The binder covers a surface of a nuclear transport factor 2 family protein from Nocardioides. Strands and an adjoining helix present leucine and tryptophan side chains there, while nearby loops add a phenylalanine, paired prolines and paired threonines.

Target sequence: MTLSGDDRLALHDLVARYAALVDARDFTAVGELFTPDAVLRTPAPPSELAPVNRLSGRTSIITELQRLEGFKATFHGILGVVLDPAGSDADAATAEADAQARGTVAGVAHHVADTTDGPRDLVWHLRYRDRYQRNGGIWRFAERSITIATIETRALKRA

Starting sequence of the 68-residue minibinder: GYTKEELDEMRKELFALLEEFYEKFPQMADEEVLESGDISPISPDDVLYAAYYNFNFYKTYKKLLDSQ

The predicted pose of the binder on its target:
Amino acid sequence: MTLSGDDRLALHDLVARYAALVDARDFTAVGELFTPDAVLRTPAPPSELAPVNRLSGRTSIITELQRLEGFKATFHGILGVVLDPAGSDADAATAEADAQARGTVAGVAHHVADTTDGPRDLVWHLRYRDRYQRNGGIWRFAERSITIATIETRALKRA
Amino acid sequence: GYTKEELDEMRKELFALLEEFYEKFPQMADEEVLESGDISPISPDDVLYAAYYNFNFYKTYKKLLDSQ
């Protein structure tokens, strides 16, 4: 099965909306990007860079992402998106899903906070492993697994 | 600004949040800081990670910075 051009555009938009809405602190809207029973898997930095936590359902996902309000600002960049159709249906699909797809997304997240040494930036280079479902013509995340590839901190001249 | 009593309450709140953070990440704990109650050695990286895991830590830390 191949993904249509319209499907690919919609999935690129979905991935970008996650980044933009998180940074805008519209966590209710972020939750709507996920299916009602979706799973988010997150790392536990600095010690656990693999996606060791599992959050199921929109409420739990929203609560997890709201941790980012601890920072003065965040900036999520998308470095690359690779989209593949669902394969042989090895993963179970709901009876309501129109289509499924998988994504491998490279990202970077900047997190700004004020410190005694001035503003600082906590930088994560991220790898996302996504499963998407289309229901009623609308693509959503069914699962997103987040791995931190690298962590860096740096001083900011101005924030 | 703040009275001495207000600053003391902010420091108590900050230290409780710091202890909660170091319970999750003992490899980042400075045992001397925890036992003394002196928050002066808290590194900027500690603030960044604590903000992620407990955003109230950052808010309390920020109030204390602004009061000094």
């Amino acid at each position: 099965m191949t993904l249509s051009g319209d499907d690919r555009l919609a999935l690129h938009d979905l991935v970008a909306r996650y980044a933009a809405l998180v940074d805008a602190r519209d966590f209710t809207a972020v939750g709507e990007l996920f299916t009602p029973d979706a799973v988010l898997r997150t790392p536990a930095p600095p010690s656990e860079l693999a996606p060791v936590n599992r959050l199921s359902g929109r409420t739990s996902i929203i609560t997890e992402l709201q941790r980012l309000e601890g920072f003065k600002a965040t900036f999520h960049g998308i470095l690359g998106v690779v989209l593949d159709p669902a394969g042989s249906d090895a993963d179970a699909a709901t009876a309501e899903a129109d289509a499924q797809a998988r994504g491998t997304v490279a990202g970077v997240a900047h997190h700004v906070a004020d410190t005694t040494d001035g503003p600082r930036d906590l930088v994560w280079h991220l790898r996302y492993r996504d499963r998407y479902q289309r229901n009623g013509g609308i693509w959503r995340f069914a699962e997103r697994s987040i791995t931190i590839a690298t962590i860096e901190t740096r001083a900011l001249k101005r924030a | 600004g703040y009275t001495k009593e207000e600053l003391d309450e902010m420091r108590k709140e900050l230290f409780a949040l710091l202890e909660e953070f170091y319970e999750k990440f003992p490899q980042m704990a400075d045992e001397e800081v925890l036992e003394s109650g002196d928050i002066s050695p808290i590194s900027p990286d500690d603030v960044l990670y604590a903000a992620y895991y407990n955003f109230n830590f950052y808010k309390t830390y920020k109030k204390l910075l602004d009061s000094q």

All structures and binding outcomes here are computed predictions, not measurements.

## Mutant 1: M28N/L48Q

Binder Met28, in a loop, rests on target Pro46, and Leu48 in helix 3 lies against target Ala113, Leu122 and Thr153. Carrying M28N/L48Q, the design is predicted to bind more weakly than the start, which is kept. It has no reliable pose, perhaps because amides suit these largely nonpolar contacts poorly.

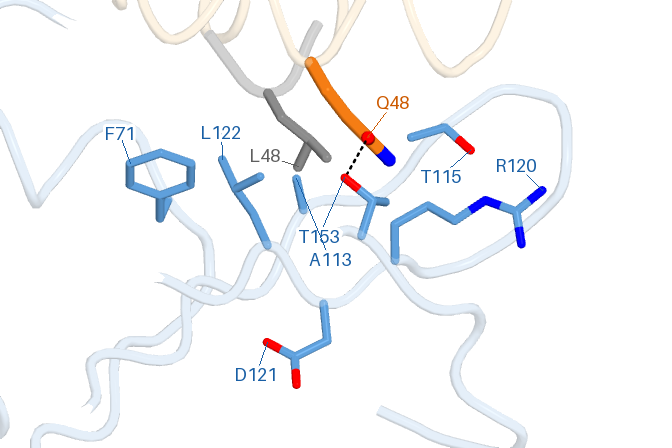
L48Q, with the old side chain gray, the new one orange, and target residues including Ala113, Leu122 and Thr153 blue. Throughout, dashed lines are the polar contacts of just the one model drawn; the text follows the consensus of the predictions, so the two can differ.

## Mutant 2: P44N/D45L/L48W/Y53R

Besides Leu48, this changes three helix 3 residues: Pro44 touches target Thr115, Asp117 and Arg120, Asp45 hydrogen-bonds to target Thr153, and Tyr53 to the backbone of target Pro45. Per the model, binding moves downward, so the start stays. The pose is uncertain, though losing both hydrogen-bonding side chains may contribute.

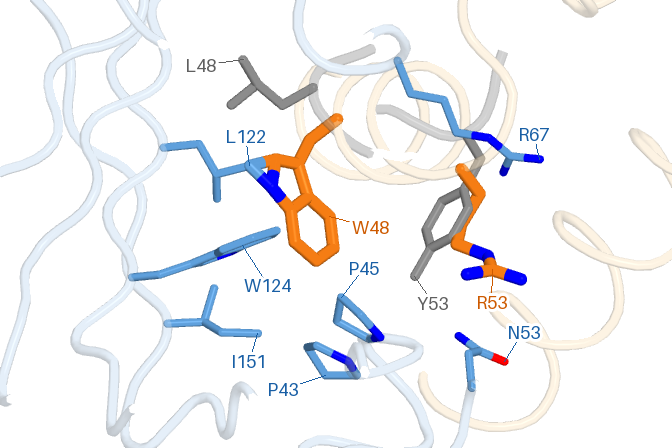
L48W and Y53R with target Pro45, Arg67, Leu122 and Trp124.

## Mutant 3: K24R/L48S/Y49R/Y52R

Let's talk about Lys24, near target Arg67, and the binder's Leu48, Tyr49 and Tyr52, which together cover target residues including Pro45, Phe71, Leu122 and Trp124. Replacing them hurts predicted binding, and the mutant is dropped. No dependable placement emerges; serine and arginines probably match this hydrophobic patch badly.

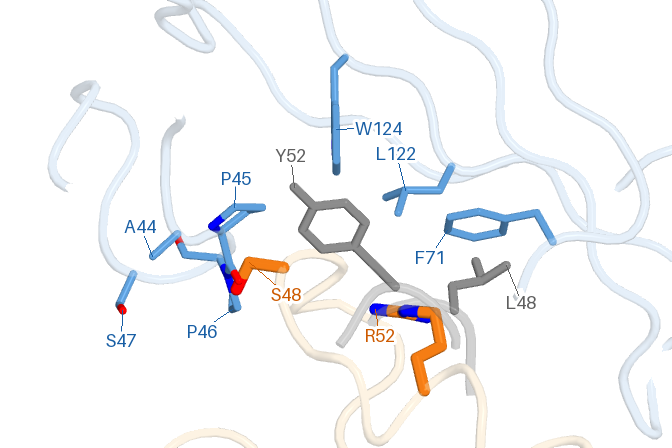
Y52R and L48S, overlaid on the earlier pose, with target Pro45, Phe71 and Trp124.

## Mutant 4: Q27F/D45Y

Binder loop residue Gln27 grazes target Pro46 and Ser47, while Asp45 bonds to target Thr153. Binding-wise, the variant is predicted to be impaired, and the start stands. Its contacts are unresolved, but a bulky tyrosine may not reproduce the aspartate's hydrogen bond.

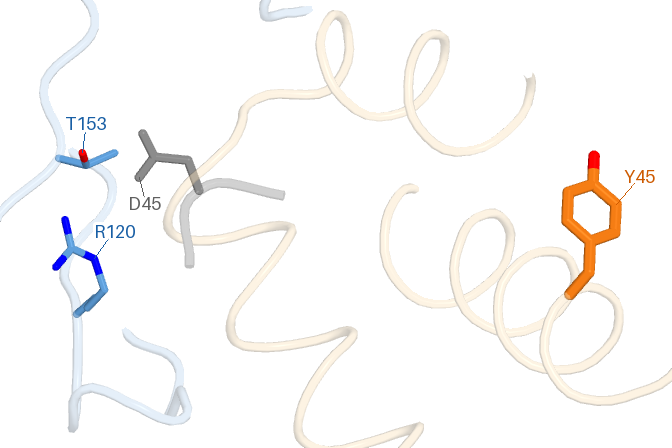
D45Y, overlaid on the earlier pose, with target Arg120 and Thr153.

## Mutant 5: L48W

Here binder Leu48 changes alone, in its seat among target Ala113, Leu122 and Thr153. Introduced into this binder, L48W is a predicted setback and is not kept. The model cannot place it securely. Tryptophan is also hydrophobic, so size or shape is the likely problem.

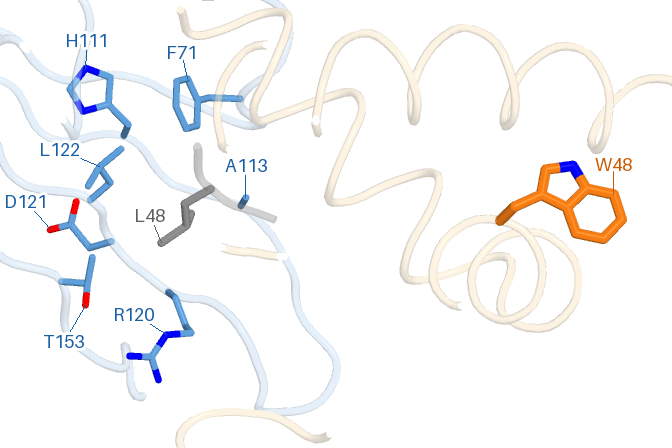
L48W, overlaid on the earlier pose, with target Ala113, Leu122 and Thr153.

## Mutant 6: F55P

Phe55, early in binder helix 4, lies against target Glu69 and Gly70. What follows from F55P is a large enhancement of predicted binding, making this the best design so far.

Pro55 meets target Arg67 and Gly70. Binder Ile39, Tyr58 and Tyr61 gain contacts with target Thr116, Lys72 and Thr115 respectively, while binder Pro44 and Leu48 lose some. Proline restricts the backbone and often suits the start of a helix, so it may reseat this part of the binder.

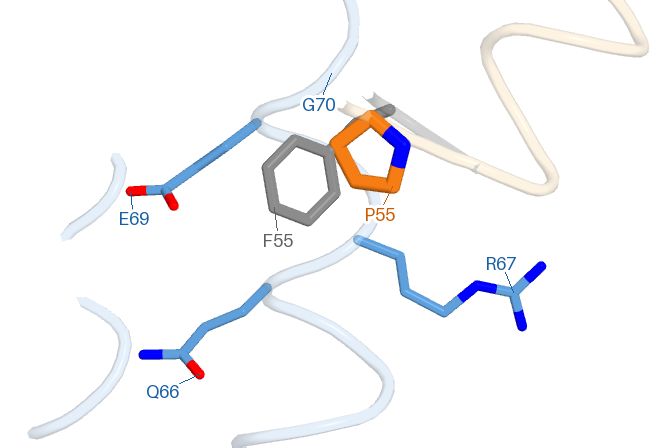
F55P with target Arg67, Glu69 and Gly70.

## Mutant 7: P44V/Y53K/P55N

Binder Pro44 touches target Asp117 and Arg120, while Tyr53 and Pro55 both lean on target Arg67. Carrying these mutations, the design is expected to bind more weakly than mutant 6, which stays. Val44 touches target Thr115 and Arg120, and Asn55 bonds to the target backbone at Gln66 and Gly70. However, Lys53 puts positive charge beside target Arg67. That repulsion, or losing the prolines, may outweigh the new bonds.

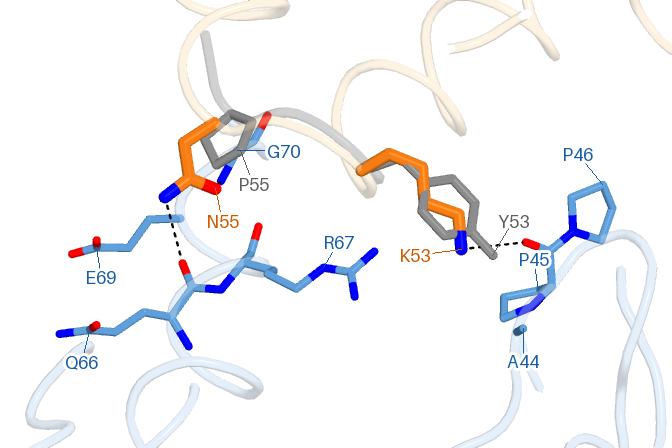
P55N and Y53K with target Pro45, Gln66, Arg67 and Gly70.

## Mutant 8: I39R/A51K/Y52W/Y53R

Binder Ile39 touches target Thr116, Ala51 and Tyr52 share target Phe71, and Tyr53 meets target Pro45 and Arg67. Modelled binding moves sharply downward, and mutant 6 stays. Without a trustworthy pose, crowding near target Phe71 and repulsion from Arg67 are only possibilities.

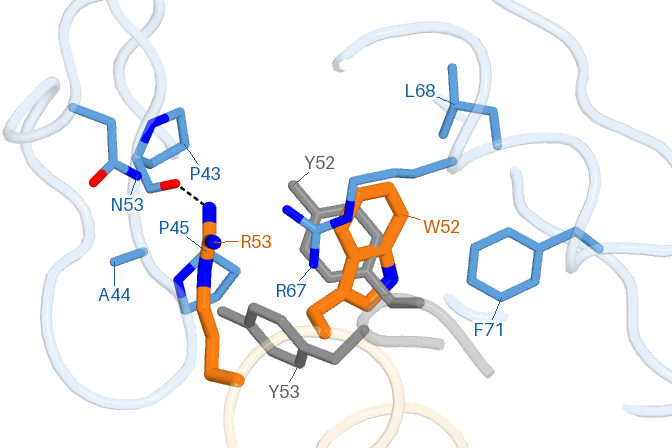
Y52W and Y53R with target Pro45, Arg67, Leu68 and Phe71.

## Mutant 9: D45N/L48V/A51I/Y58L

Consider binder Asp45, Leu48 and Ala51, which meet target Thr153, Leu122 and Phe71 respectively, and Tyr58, which bonds to the backbone of target Asp114. Changing them hurts predicted binding badly, and the set is discarded. The pose is unsettled; valine and isoleucine, branched close to the backbone, may fit helix 3 poorly.

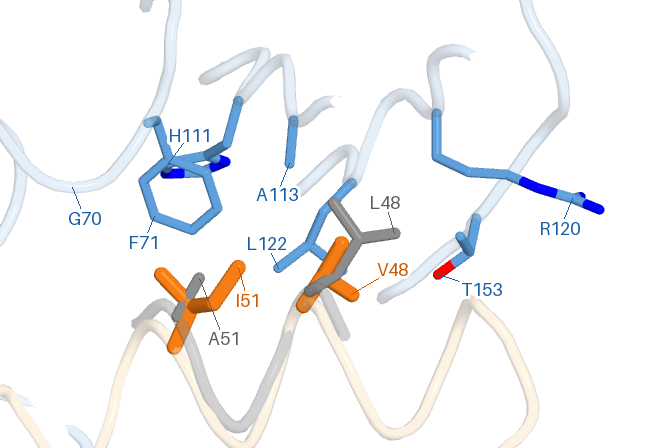
L48V and A51I with target Phe71, Ala113 and Leu122.

## Mutant 10: Q27E/Y49N/A51S

Binder Gln27 has no lasting contact, Tyr49 covers target Pro45, Pro46 and Leu122, and Ala51 touches target Phe71. In predicted binding the variant is improved, and all three mutations carry forward.

Glu27 brushes target Ser47, Asn49 retains only target Pro46, and Ser51 stays on target Phe71. Binder Leu48 regains target Ala113. A smaller residue at 49 may let the helix settle, but no mutation can be credited separately.

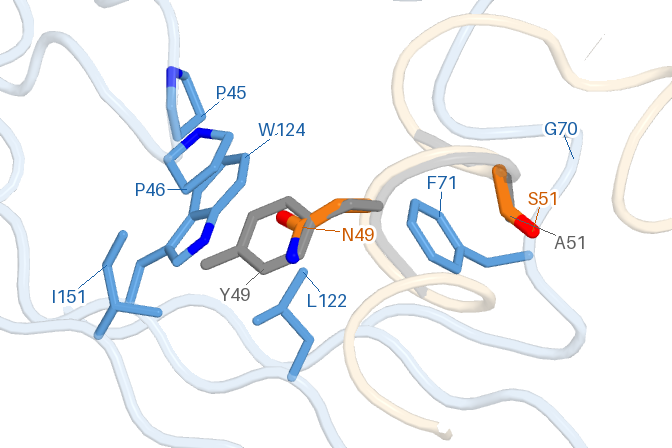
Y49N and A51S with target Pro45, Pro46, Phe71 and Leu122.

## Mutant 11: S40R/P44K/Y53F

Binder Ser40 skims target Thr116, Pro44 touches target Asp117 and Arg120, and Tyr53 bonds to the backbone of target Pro45. Introduced together, the mutations are a major predicted setback, so mutant 10 remains. No clear binding mode appears. Phenylalanine lacks the hydrogen-bonding hydroxyl, though the added positive charges could matter as much.

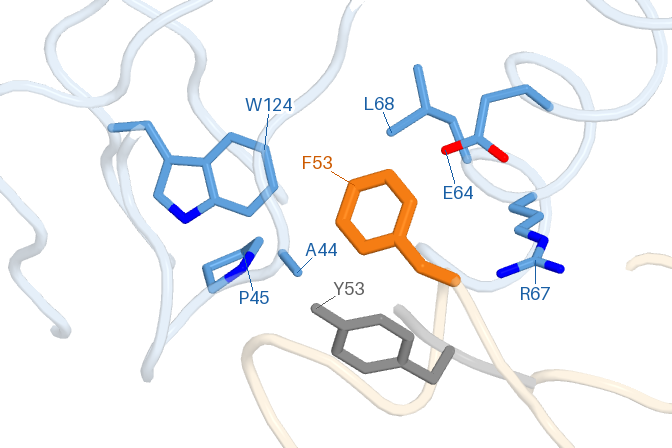
Y53F with target Ala44, Pro45 and Arg67.

## Mutant 12: V33A/P41V/Y53E/N56E

Binder Val33, Pro41 and Asn56 make no persistent target contact, whereas Tyr53 lies against target Pro45 and Arg67. What follows from the changes is enhanced predicted binding, and this becomes the best design so far.

Glu53 forms a salt bridge and a backbone hydrogen bond with target Arg67, while the other new residues stay off the interface. Binder Glu27 gains a bond to target Ser47, although binder Tyr52 loses one to Arg67. Charge pairing is a plausible explanation, but Y53E is not tested alone.

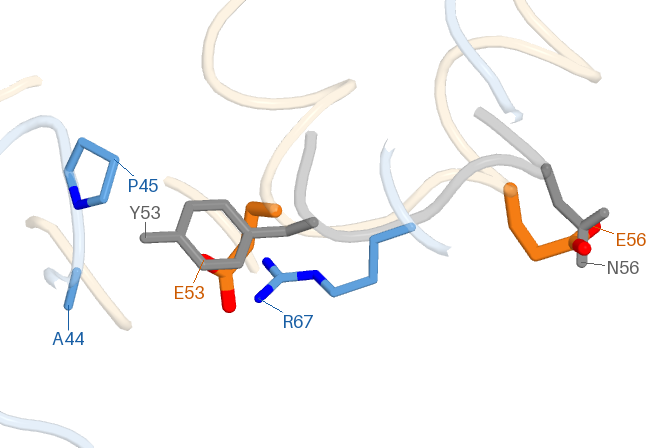
Y53E and N56E with target Ala44, Pro45 and Arg67.

## Mutant 13: E19D/S40D/E53Q

Binder Glu19 is off the interface, Ser40 now rests on target Thr116, and Glu53 pairs with target Arg67. Carrying these mutations, the binder is predicted to be weaker than mutant 12, which is retained. Gln53 bonds to the backbone of target Pro45 instead, and Asp40 hardly reaches target Thr116. The lost salt bridge may account for part of the decline.

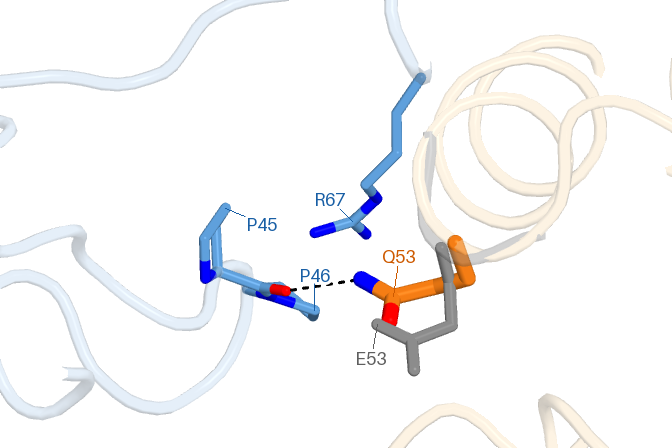
E53Q with target Pro45, Pro46 and Arg67.

## Mutant 14: N49D/Y52L

Binder Asn49 touches target Pro46, and Tyr52 spans target Pro45, Arg67, Leu68, Phe71 and Trp124. Per the model, binding falls steeply, leaving mutant 12 in place. Leu52 keeps the backbone bond to target Arg67 but lies against only Phe71 and Trp124, and Asp49 scarcely meets target Pro46. Leucine probably cannot fill the ring's space, though the new charge may also cost something.

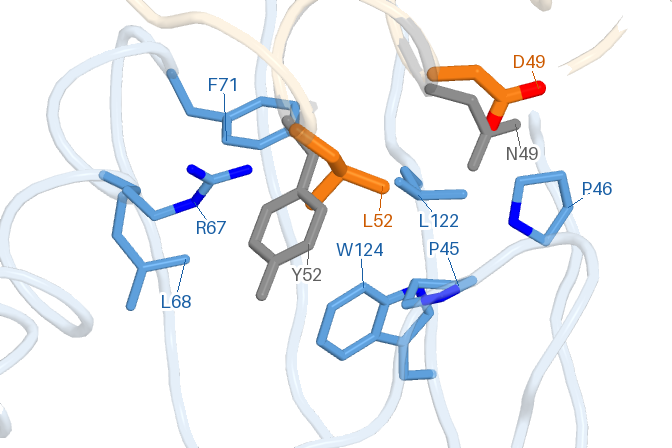
Y52L and N49D with target Pro45, Pro46, Phe71 and Trp124.

## Mutant 15: S40G/P55E

Let's turn to binder Ser40, on target Thr116, and Pro55, on target Arg67. Replacing them greatly hurts predicted binding, and neither change is kept. Gly40 makes only faint contact, Glu55 sits near target Glu69, and binder Glu53 loses its backbone bond to Arg67. Like-charge repulsion and a looser backbone are both plausible causes.

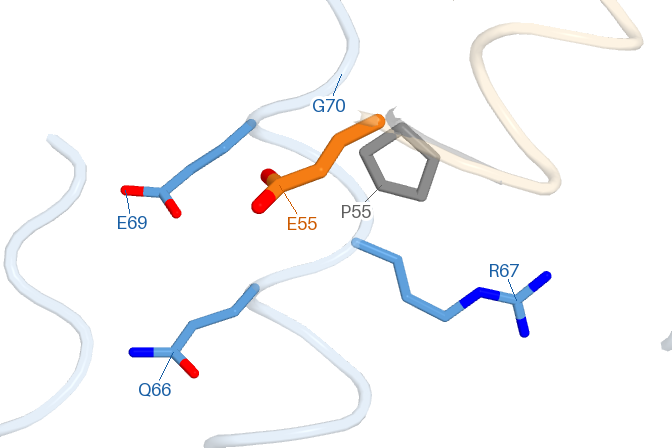
P55E with target Arg67, Glu69 and Gly70.

## Mutant 16: E27Y/P55D/Y61W

Binder Glu27 bonds to target Ser47, Pro55 touches target Arg67, and Tyr61 bonds to the backbone of target Thr116. Binding-wise, the variant is computed to be severely impaired, and mutant 12 stays. Its placement is doubtful, but an acid at 55 may again be unwelcome near target Glu69.

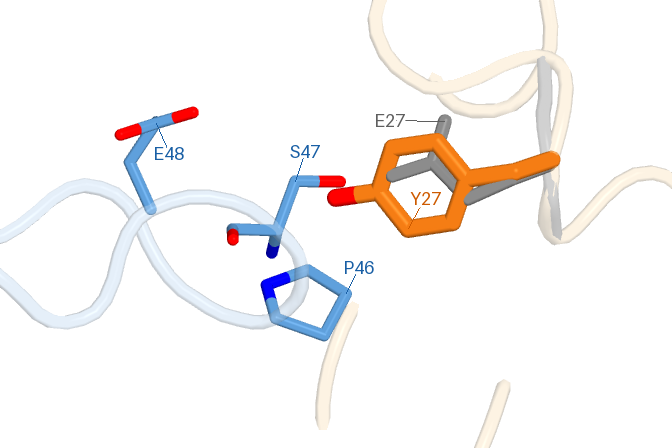
E27Y, overlaid on the earlier pose, with target Pro46, Ser47 and Glu48.

## Mutant 17: F25M/E53P

Binder loop residue Phe25 covers target Pro45, Pro46 and Ser47, while Glu53 pairs with target Arg67. Introduced here, F25M/E53P is a large predicted setback and is dropped. No reliable complex results. Proline at 53 removes the charge and a backbone NH, and may distort helix 3.

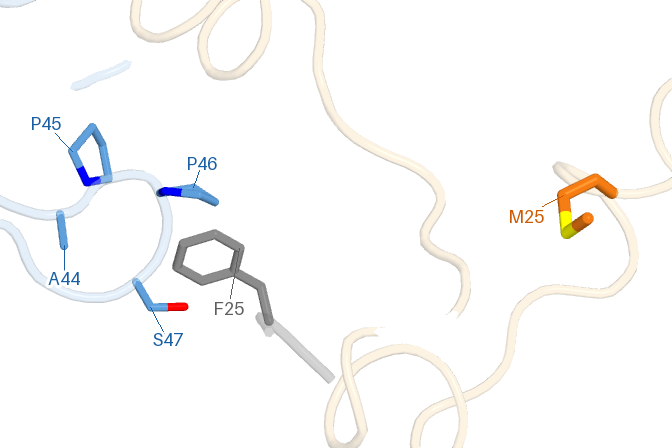
F25M, overlaid on the earlier pose, with target Pro45, Pro46 and Ser47.

## Mutant 18: F25N/D46N

The binder changes at Phe25, on the target's proline loop, and at Asp46, which has no stable target partner. What follows is an enhancement of predicted binding, and both mutations carry forward.

Asn25 still touches target Pro46 and hydrogen-bonds to both the backbone and side chain of target Ser47. Binder Asn46 remains off the interface. The new bonds may explain the gain, although removing the charge at 46 could also help.

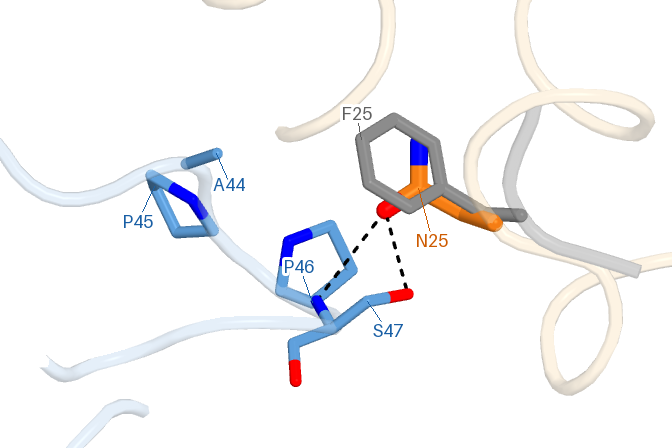
F25N with target Pro45, Pro46 and Ser47.

## Mutant 19: E27K/N49Y/Y58A/L65F

Binder Glu27 bonds to target Ser47, Asn49 touches target Pro46, and Tyr58 and Leu65 line the target from Ala113 to Thr116. Carrying these mutations, the design is predicted to bind about as well as mutant 18, which stays.

Tyr49 adds target Leu122, Ile151 and Thr153, and Phe65 keeps the leucine's partners. However, Lys27 lets go of target Ser47, and Ala58 loses the bond to target Asp114. Gains and losses may cancel.

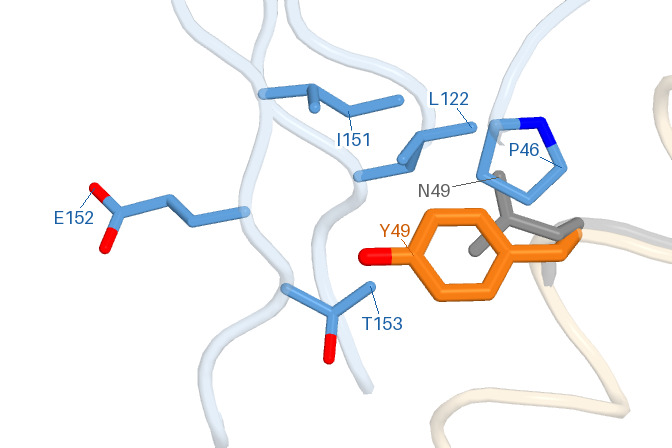
N49Y with target Pro46, Leu122, Ile151 and Thr153.

## What the predictions favor

The best design overall is mutant 18, which carries F25N/Q27E/V33A/P41V/D46N/Y49N/A51S/Y53E/F55P/N56E and is predicted to bind far better than the start.

Final sequence: GYTKEELDEMRKELFALLEEFYEKNPEMADEEALESGDISVISPDNVLNASYENPEFYKTYKKLLDSQ

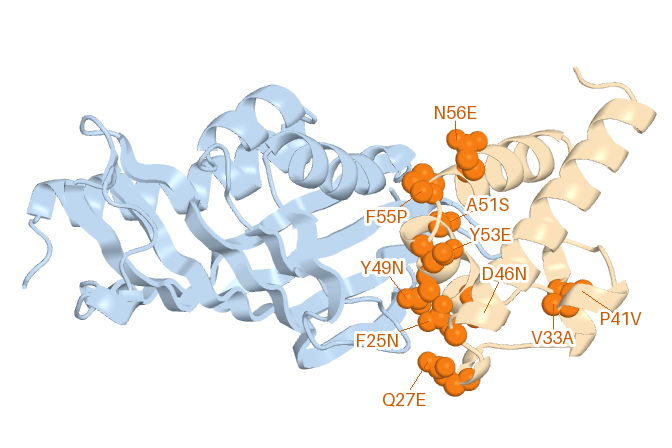
The final complex, with the target pale blue, the binder pale orange and side chains that differ from the start as orange spheres.

At the center, the predictions favor binder Leu48 and Tyr52 on the hydrophobic patch around target Phe71, Leu122 and Trp124. Every mutant replacing either fares worse, though only L48W is isolated. Nearby, the favored binders keep Pro44, an Asp45 bonded to target Thr153, and a small residue at 51, while position 49 accommodates asparagine or tyrosine.

Beside target Arg67, they favor proline at binder position 55, the only gain traced to a single mutation, and glutamate at 53. At the edges, polar Asn25 and Glu27 bond to target Ser47, while binder Tyr58, Tyr61, Lys62 and Leu65 hold the target loop from Asp114 to Thr116.

Mostly on the evidence of combined mutations, the predictions argue against positive charge at binder position 53, acids at 55, bulk at 51, and polar or oversized replacements at 48 and 52.